# Editing an antibody Fv against a winged helix-turn-helix protein

The target was a winged helix-turn-helix domain-containing protein from Candidatus Bathyarchaeota.

Target sequence: MSLQEYLKEKLWPILVKTVHASVMYPNHKAYTRETILQEKSDITASELANRLNMSLGEALVILHELEEERKSPA

Starting Fv, numbered sequentially along each chain: VH: EVQLVESGGGLVQPGGSLRLSCAASGFEISSYEMHWVRQATGKGLEWVSGISTSGNIWYPDSVKGRFTISRENAKNSLYLQMNSLRAGDTAVYYCAREGTVLSKANDGMDVWGQGTTVTVSS VL: DIQMTQSPSTLSASVGDRVTITCRASQSVLNYLAWYQQKPGKAPKLLIYKATSLQSGVPSRFSGSGSGTEFTLTISSLQPDDFATYYCKQDNGPITFGQGTKVEIK

A model of the two together, with the target as the first chain:
């Protein structure tokens, strides 16, 4: 297992847990879902992080979760 | 070389079952969304199942309750268990990968297998 | 579920022609739309993703436009290799494909 593979498999769950503990996470996610993605559906994690003044890690988690929710059946 | 290879197609009677396999090489399926897409002879493409990198599973109503997608990351393989098969399930079945916001790949299905043929005939 | 309707269903064209295929969604798919090319006996090939972005290795004569509910695939100068069936696919919810547009030699 490469270092990069280890970081992805072991560190991603830790990042998710840390992001979910953030007080602003529910508000950031809701605003991203309801406003930002409706205006610019191809926004990058860097752009989102800058726009809402959050870490790149929080932006990645939010975009990943919203991507999976978007694909779920109604 | 990035490649997907389907197998397990064949002739089956209505009400029967069949399990399709899709072996991936050159990439890890755990890093991509994986999908099954079918095509009846002379007809268009129809999406029939997907599984996310997080293990979320998606089906259209036409196959929900009858088809089950799964993956085995240790074997780098995707599966489709098809139960209660009907004549309308006759098609070529493709597996395809799709990039996510976490991968460097694009939002489209950029790699497809060659397909495996399922024929449901009474 | 979002229905995707392509037009025309069949198109006859000559080499060198500008070809336009449209895809209409029953409700907004934002830019979550892709175009695929399929030749007989082969798997589909991705041409355009996110409505307008050209996939690597795809000739620049292919372009995509549109957002929301109406999308267009354009081939600026049709080549012999471009006689095929084209599908749009939306990914704003459960995936659905258009019914396909067959581009035939005139």

All structures and outcomes here were predicted by computation, and none was measured experimentally.

## Round 1

Under VH S103->T, the binder's predicted affinity did not move appreciably. Neither serine nor threonine held a steady target contact at this CDR-H3 position, so the extra methyl group presumably had little to act on. The starting design remained the incumbent.

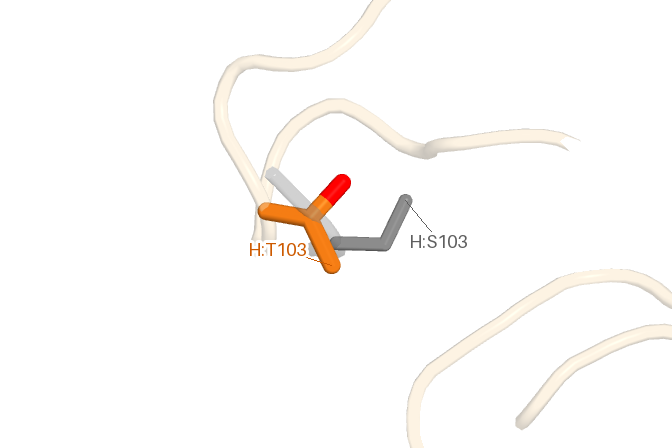
VH S103->T, with the old side chain gray and the new one orange; target residues, blue in other close-ups, are too distant to be drawn. The close-ups each come from a single predicted structure, whose polar contacts are dashed; the text counts only contacts that most of the models share.

## Round 2

Consider VH L102->V. Relative to the incumbent, predicted affinity was sharply lowered, and the edit was dropped. This CDR-H3 leucine had lain against target W12, L60 and H64, a largely hydrophobic helical patch. The variant could not be placed reliably. Valine is shorter and branches nearer the backbone, so it may have failed to reach the patch.

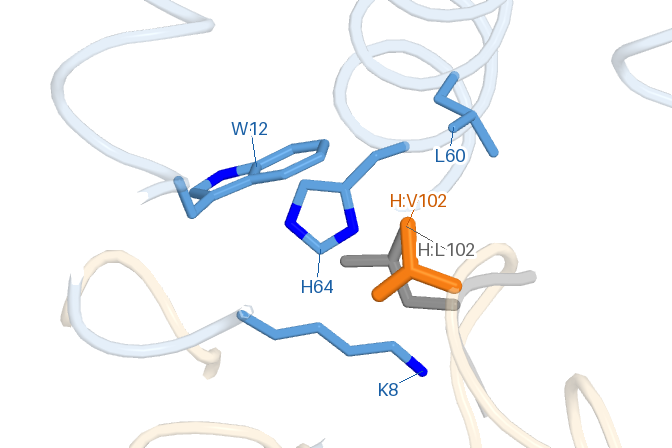
VH L102->V beside target K8, W12, L60 and H64.

## Round 3

Modeling suggested that VH T53->S + VL N92->Q loosened binding, and the incumbent stayed. VH T53 in CDR-H2 had hydrogen-bonded to target E68, while VL N92 in CDR-L3 had rested against target R70. Both edits kept the polar group but changed the side chain's shape. With no trustworthy geometry for the variant, the loss could not be assigned to either.

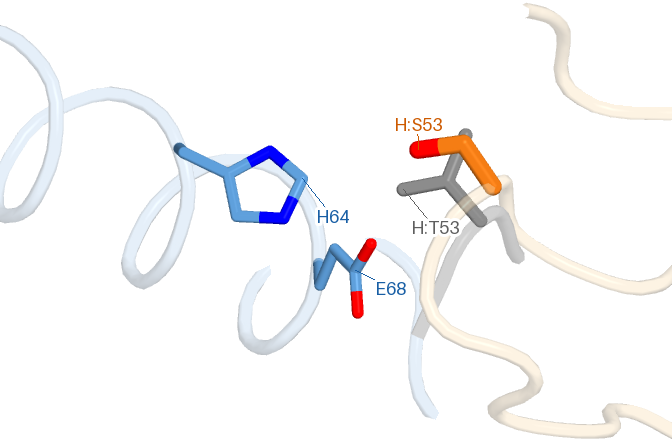
VH T53->S beside target H64 and E68.

## Round 4

Where VH S54->A + VL D91->N was made, computed affinity was roughly preserved, and the pair was not kept. VH S54 gave up hydrogen bonds to target H64 and E68, leaving an alanine that only grazed the latter. In CDR-L3, VL N91 lost the aspartate's salt bridge to target K71, but still lay against that lysine and kept the backbone hydrogen bond to target R70. The lost polar contacts may have barely repaid the cost of shedding water.

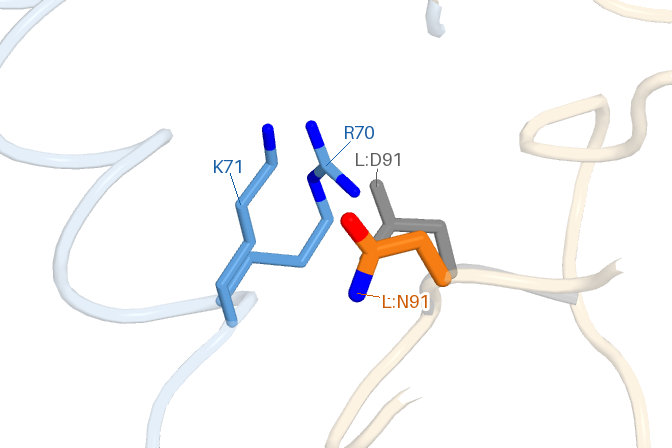
VL D91->N beside target R70 and K71.

## Round 5

Carrying VL N31->S, the binder was predicted to attach more firmly, and it became the incumbent. The CDR-L1 asparagine had hydrogen-bonded to S41 in a target loop; with serine, the link was a backbone hydrogen bond. The smaller side chain may have let the two loops settle together more comfortably.

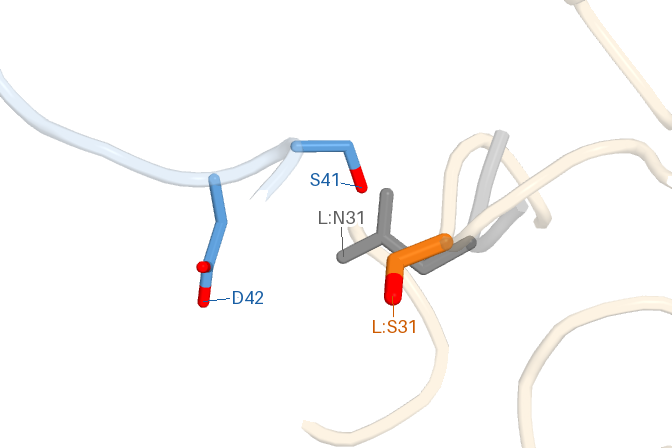
VL N31->S beside target S41 and D42.

## Round 6

Under VH V101->F + VH L102->F + VL L30->N + VL N92->V, predicted affinity moved steeply downward, and the set was discarded. VH V101 had fitted against target L63, H64 and E67, with VH L102 on the neighboring patch. VL L30 had touched target Q38 and S41, and VL N92 target R70. No dependable complex emerged. Adjacent phenyl rings may have crowded the target helix, although the VL edits could also have been responsible.

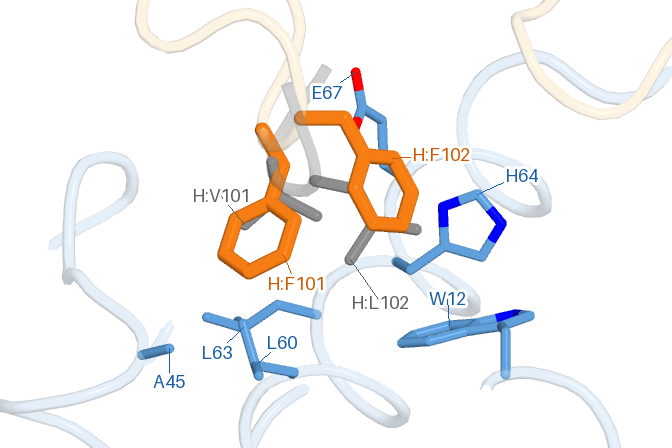
VH V101->F + VH L102->F near target W12, L60, L63, H64 and E67.

## Round 7

Consider VH W58->R. Computed affinity was neither clearly raised nor lowered, so the incumbent stood. The CDR-H2 tryptophan had leaned on target K71 and hydrogen-bonded to target S72. Arginine still lay along that lysine and bonded to its backbone instead, while VH S54 lost its bond to target H64 and its backbone bond to target E68. Gains and losses apparently balanced.

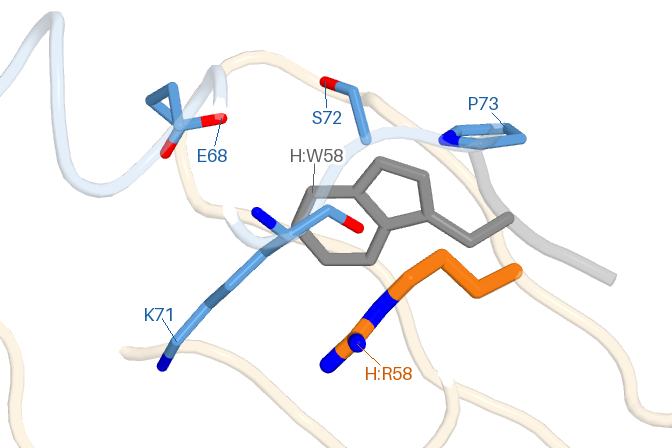
VH W58->R beside target E68, K71, S72 and P73.

## Round 8

The modeled complex suggested that VH S30->D + VH D107->E left binding essentially unchanged, and neither edit was retained. In CDR-H1, VH D30 replaced a backbone hydrogen bond to target K8 with a salt bridge. VH E28 also paired with that lysine and left the like-charged target E5. In CDR-H3, however, VH E107 still put an acid beside target E67. The new bridges brought no net benefit, perhaps because water competed well for those charges.

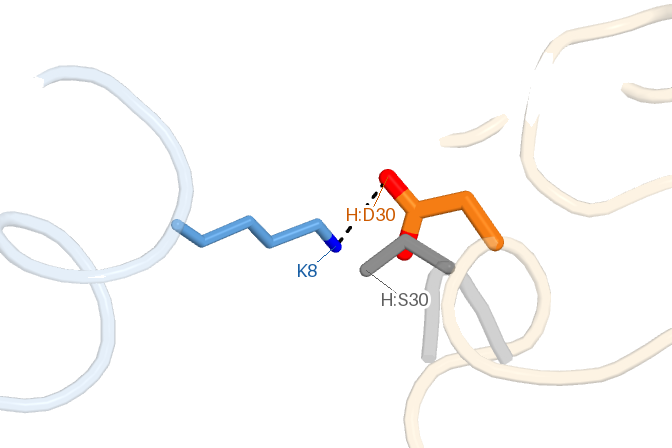
VH S30->D beside target K8.

## Round 9

Where VH V101->Y + VL L30->F was made, predicted affinity fell a long way, and the pair was rejected. Rings replaced the valine against target L63, H64 and E67 and the leucine against target Q38 and S41, and the variant's placement became uncertain. As in round 6, an aromatic residue at VH 101 accompanied a large loss. That suggested limited room there, but both rounds also changed VL L30.

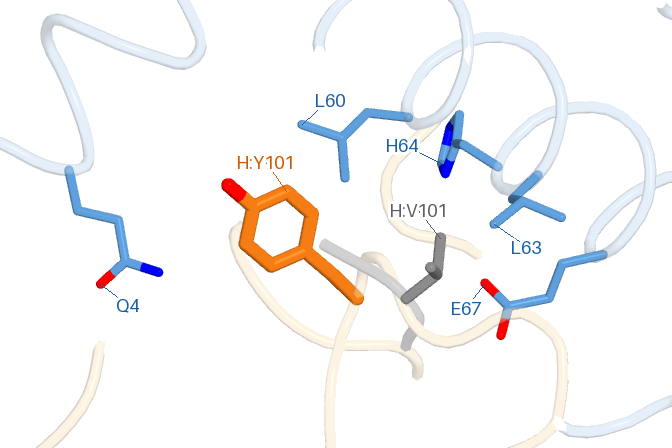
VH V101->Y, laid onto the earlier design's pose, near target L60, L63, H64 and E67.

## Round 10

Carrying VH S52->N + VH T100->S + VL Y32->D + VL D91->V, the binder was expected to attach far less firmly, so the incumbent stayed. VH S52 had hydrogen-bonded to target E68, and VH T100 had just brushed target E67. VL Y32 had covered target S41 and R70, while VL D91 had engaged target R70 and K71. Removing both a broad ring and a salt bridge plausibly undermined the VL side, but there was no reliable structure to check.

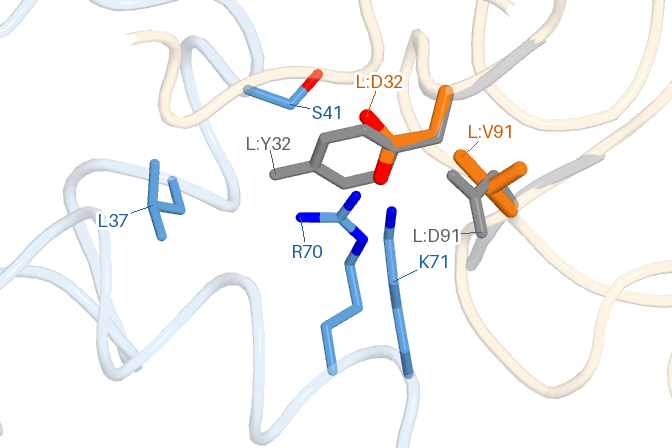
VL Y32->D + VL D91->V, laid onto the earlier design's pose, near target L37, S41, R70 and K71.

## Round 11

Under VH D107->Y + VL D91->N, computed affinity dropped heavily, and both edits were set aside. They removed an acid near target E67 and the acid paired with target K71, and left the binding geometry unresolved. VL D91->N had been tolerated in round 4, so suspicion fell on the bulky tyrosine, or on losing both negative charges near target R70 and K71.

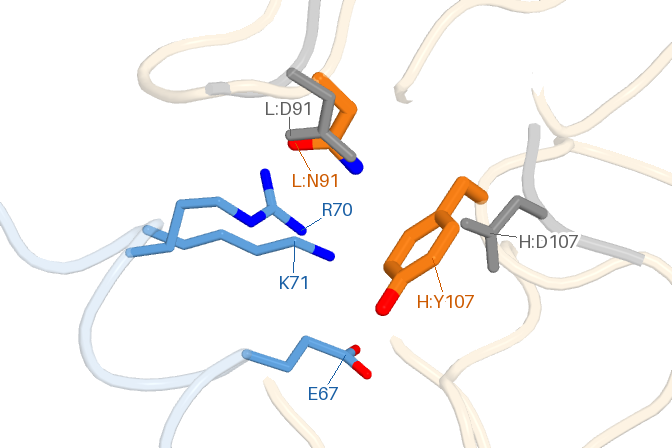
VH D107->Y + VL D91->N beside target E67, R70 and K71.

## Round 12

Consider VL Y32->H + VL D91->S. Predicted affinity was greatly lowered, and the incumbent held. No convincing arrangement was found for this variant. Histidine offered less surface than tyrosine for target S41 and R70, and serine could not form the salt bridge to target K71. These positions had also changed together in round 10, so their contributions remained entangled.

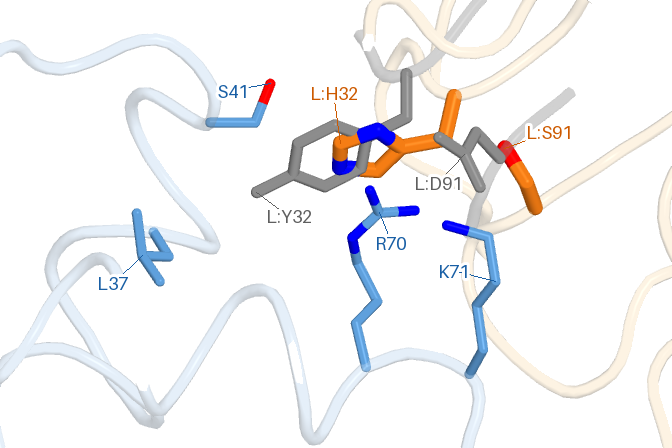
VL Y32->H + VL D91->S beside target L37, S41, R70 and K71.

## Round 13

The modeled complex suggested that VH S31->Y + VH E33->Q + VH S54->K + VL G93->E loosened binding, and none was carried forward. VH Y31 lost the serine's hydrogen bond to target Q4, VH Q33 lost the salt bridge to target K71, and VH K54 found no steady partner. VL E93 touched target P73, where glycine had made a main-chain bond to target R70.

The binder also shifted. VH D107 gained a bridge to target K71, but VH N56, V101 and L102 lost contacts with target E68, E67 and H64, respectively. The cost therefore seemed spread across the interface.

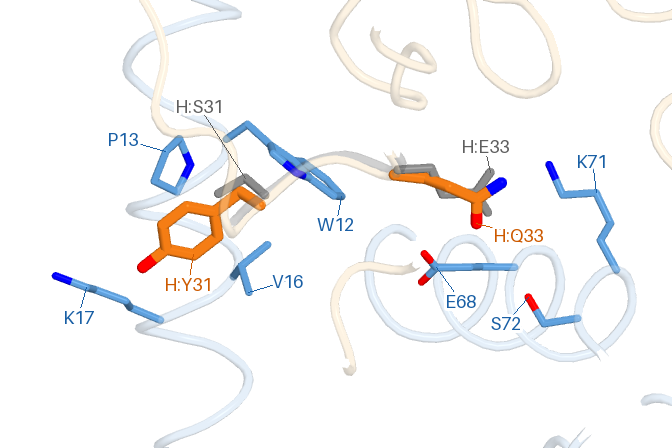
VH E33->Q + VH S31->Y, with the old binder laid onto the new pose, near target W12, V16, E68 and K71.

## Round 14

Where VH L102->F + VH D107->N was made, predicted affinity slipped, and the pair was dropped. Phenylalanine met the same target W12, L60 and H64 as leucine had. Asparagine removed the like charge beside target E67 but made only glancing contacts. That target glutamate gained a hydrogen bond from VH N106 and lost its packing with VH V101. The ring may have fitted less well, or the aspartate's charge may have been useful near target R70 and K71.

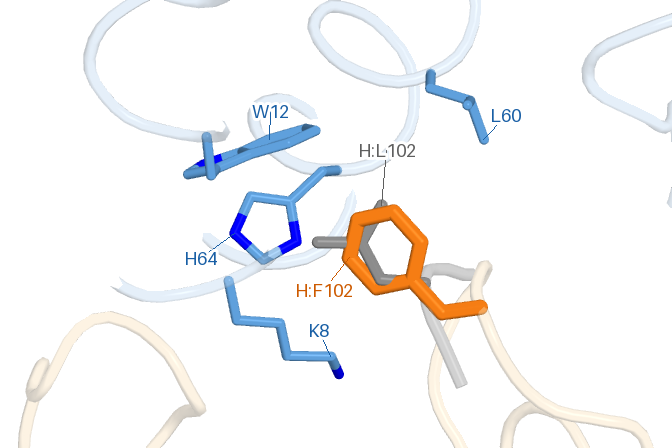
VH L102->F beside target K8, W12, L60 and H64.

## Round 15

Carrying VH E28->Y + VH S30->Q + VH N56->K + VL Y32->Q, the binder was predicted to hold less firmly, and the incumbent remained. VH Y28 replaced a like-charge approach to target E5 with packing, but VH Q30 lost the backbone bond to target K8. VH K56 hydrogen-bonded to target S72 instead of E68. VL Q32 bonded to target R70 but no longer covered target S41. The losses apparently outweighed the gains, though no single edit could be blamed.

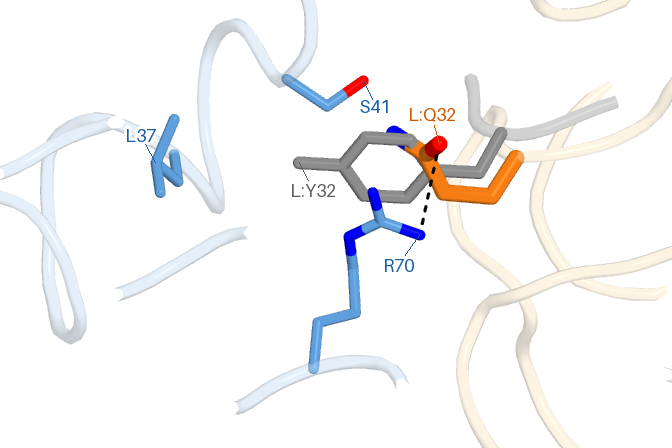
VL Y32->Q beside target L37, S41 and R70.

## Round 16

Under VH S31->I + VH W58->R + VL L33->F + VL P94->L, predicted affinity moved upward, and all four edits entered the incumbent. VH I31 traded a hydrogen bond to target Q4 for packing against target Q4 and K8, whose methylene groups can suit a nonpolar neighbor. VH R58 stayed against target K71. VL 33 had no steady target contact before or after, and VL L94 lost the proline's contact with target P73.

Since VH W58->R alone had been neutral, the isoleucine was a plausible contributor, but the VL edits could have helped indirectly by reshaping their loops.

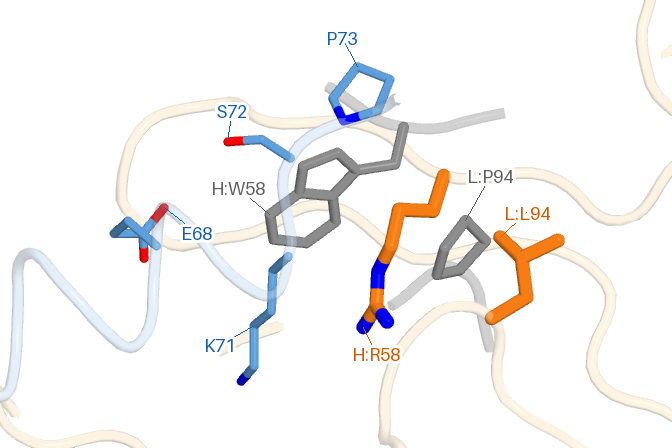
VH W58->R + VL P94->L beside target E68, K71, S72 and P73.

## Round 17

Consider VH T53->N + VL L30->H + VL Y32->V + VL N92->D. Relative to the new incumbent, computed affinity was much lowered, and the set was discarded. VH T53 had bonded to target E68, VL L30 and Y32 had met target S41, and the tyrosine had also covered target R70, which VL N92 only skimmed. The variant could not be positioned with confidence. Every replacement of VL Y32 had accompanied a loss, though always alongside other edits.

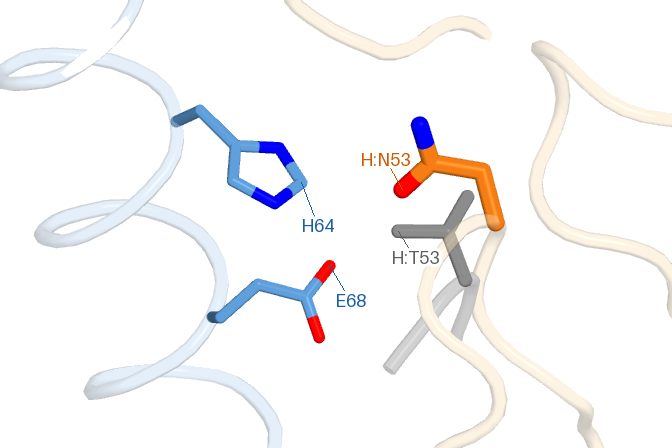
VH T53->N beside target H64 and E68.

## Round 18

The modeled complex suggested that VH E98->S + VH N106->A tightened binding, and this variant became the incumbent. VH E98 had by then only grazed target K71, VH N106 had no steady target partner, and neither replacement found one. Elsewhere, VH V101 regained packing against target E67, VH L102 returned to target L60, and VH D107 gained a salt bridge to target R70. Meanwhile VH E28 left target S2, and VH V101 left target L60. One or both edits probably acted indirectly, by letting CDR-H3 reseat.

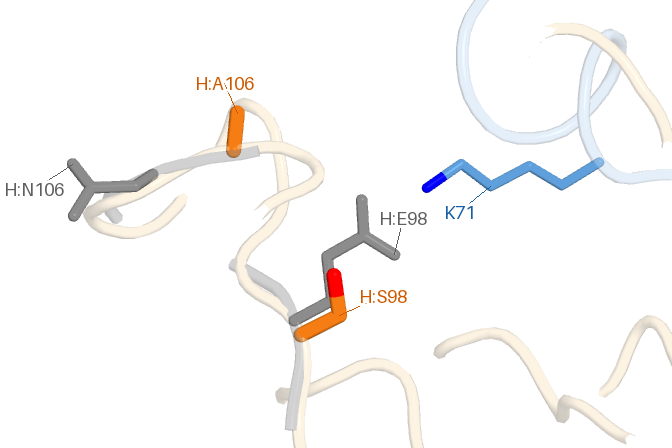
VH E98->S + VH N106->A near target K71.

## What the predictions favored

The best design came from round 18 and carried VH S31->I + VH W58->R + VH E98->S + VH N106->A + VL N31->S + VL L33->F + VL P94->L. Its predicted binding was far better than the starting design's, with moderate confidence in the interface.

Final sequence: VH: EVQLVESGGGLVQPGGSLRLSCAASGFEISIYEMHWVRQATGKGLEWVSGISTSGNIRYPDSVKGRFTISRENAKNSLYLQMNSLRAGDTAVYYCARSGTVLSKAADGMDVWGQGTTVTVSS VL: DIQMTQSPSTLSASVGDRVTITCRASQSVLSYFAWYQQKPGKAPKLLIYKATSLQSGVPSRFSGSGSGTEFTLTISSLQPDDFATYYCKQDNGLITFGQGTKVEIK

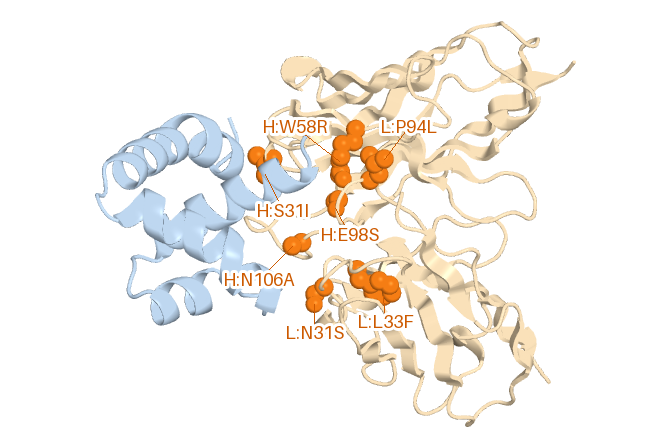
The final complex, with the target pale blue, the binder pale orange and side chains that differ from the start as orange spheres.

The predictions favored aliphatic side chains on the target's W12, L60, L63 and H64 patch: valine at VH 101 and leucine at VH 102. Small polar side chains at VH S52, T53 and N56 supplied hydrogen bonds to target E68. Acids at VH E33, VH D107 and VL D91 met the target's R70 and K71 region, although asparagine at VL 91 had once been tolerated. Near target S41, the preferences were serine at VL 31 and tyrosine at VL 32, while isoleucine at VH 31 appeared to suit target Q4 and K8.

The clearest thing to avoid was shortening VH L102 to valine. On the less direct evidence of combined edits, the predictions also disfavored aromatic rings at VH 101, 102 or 107, replacing VL Y32, and removing the acids at VH 107 and VL 91 together.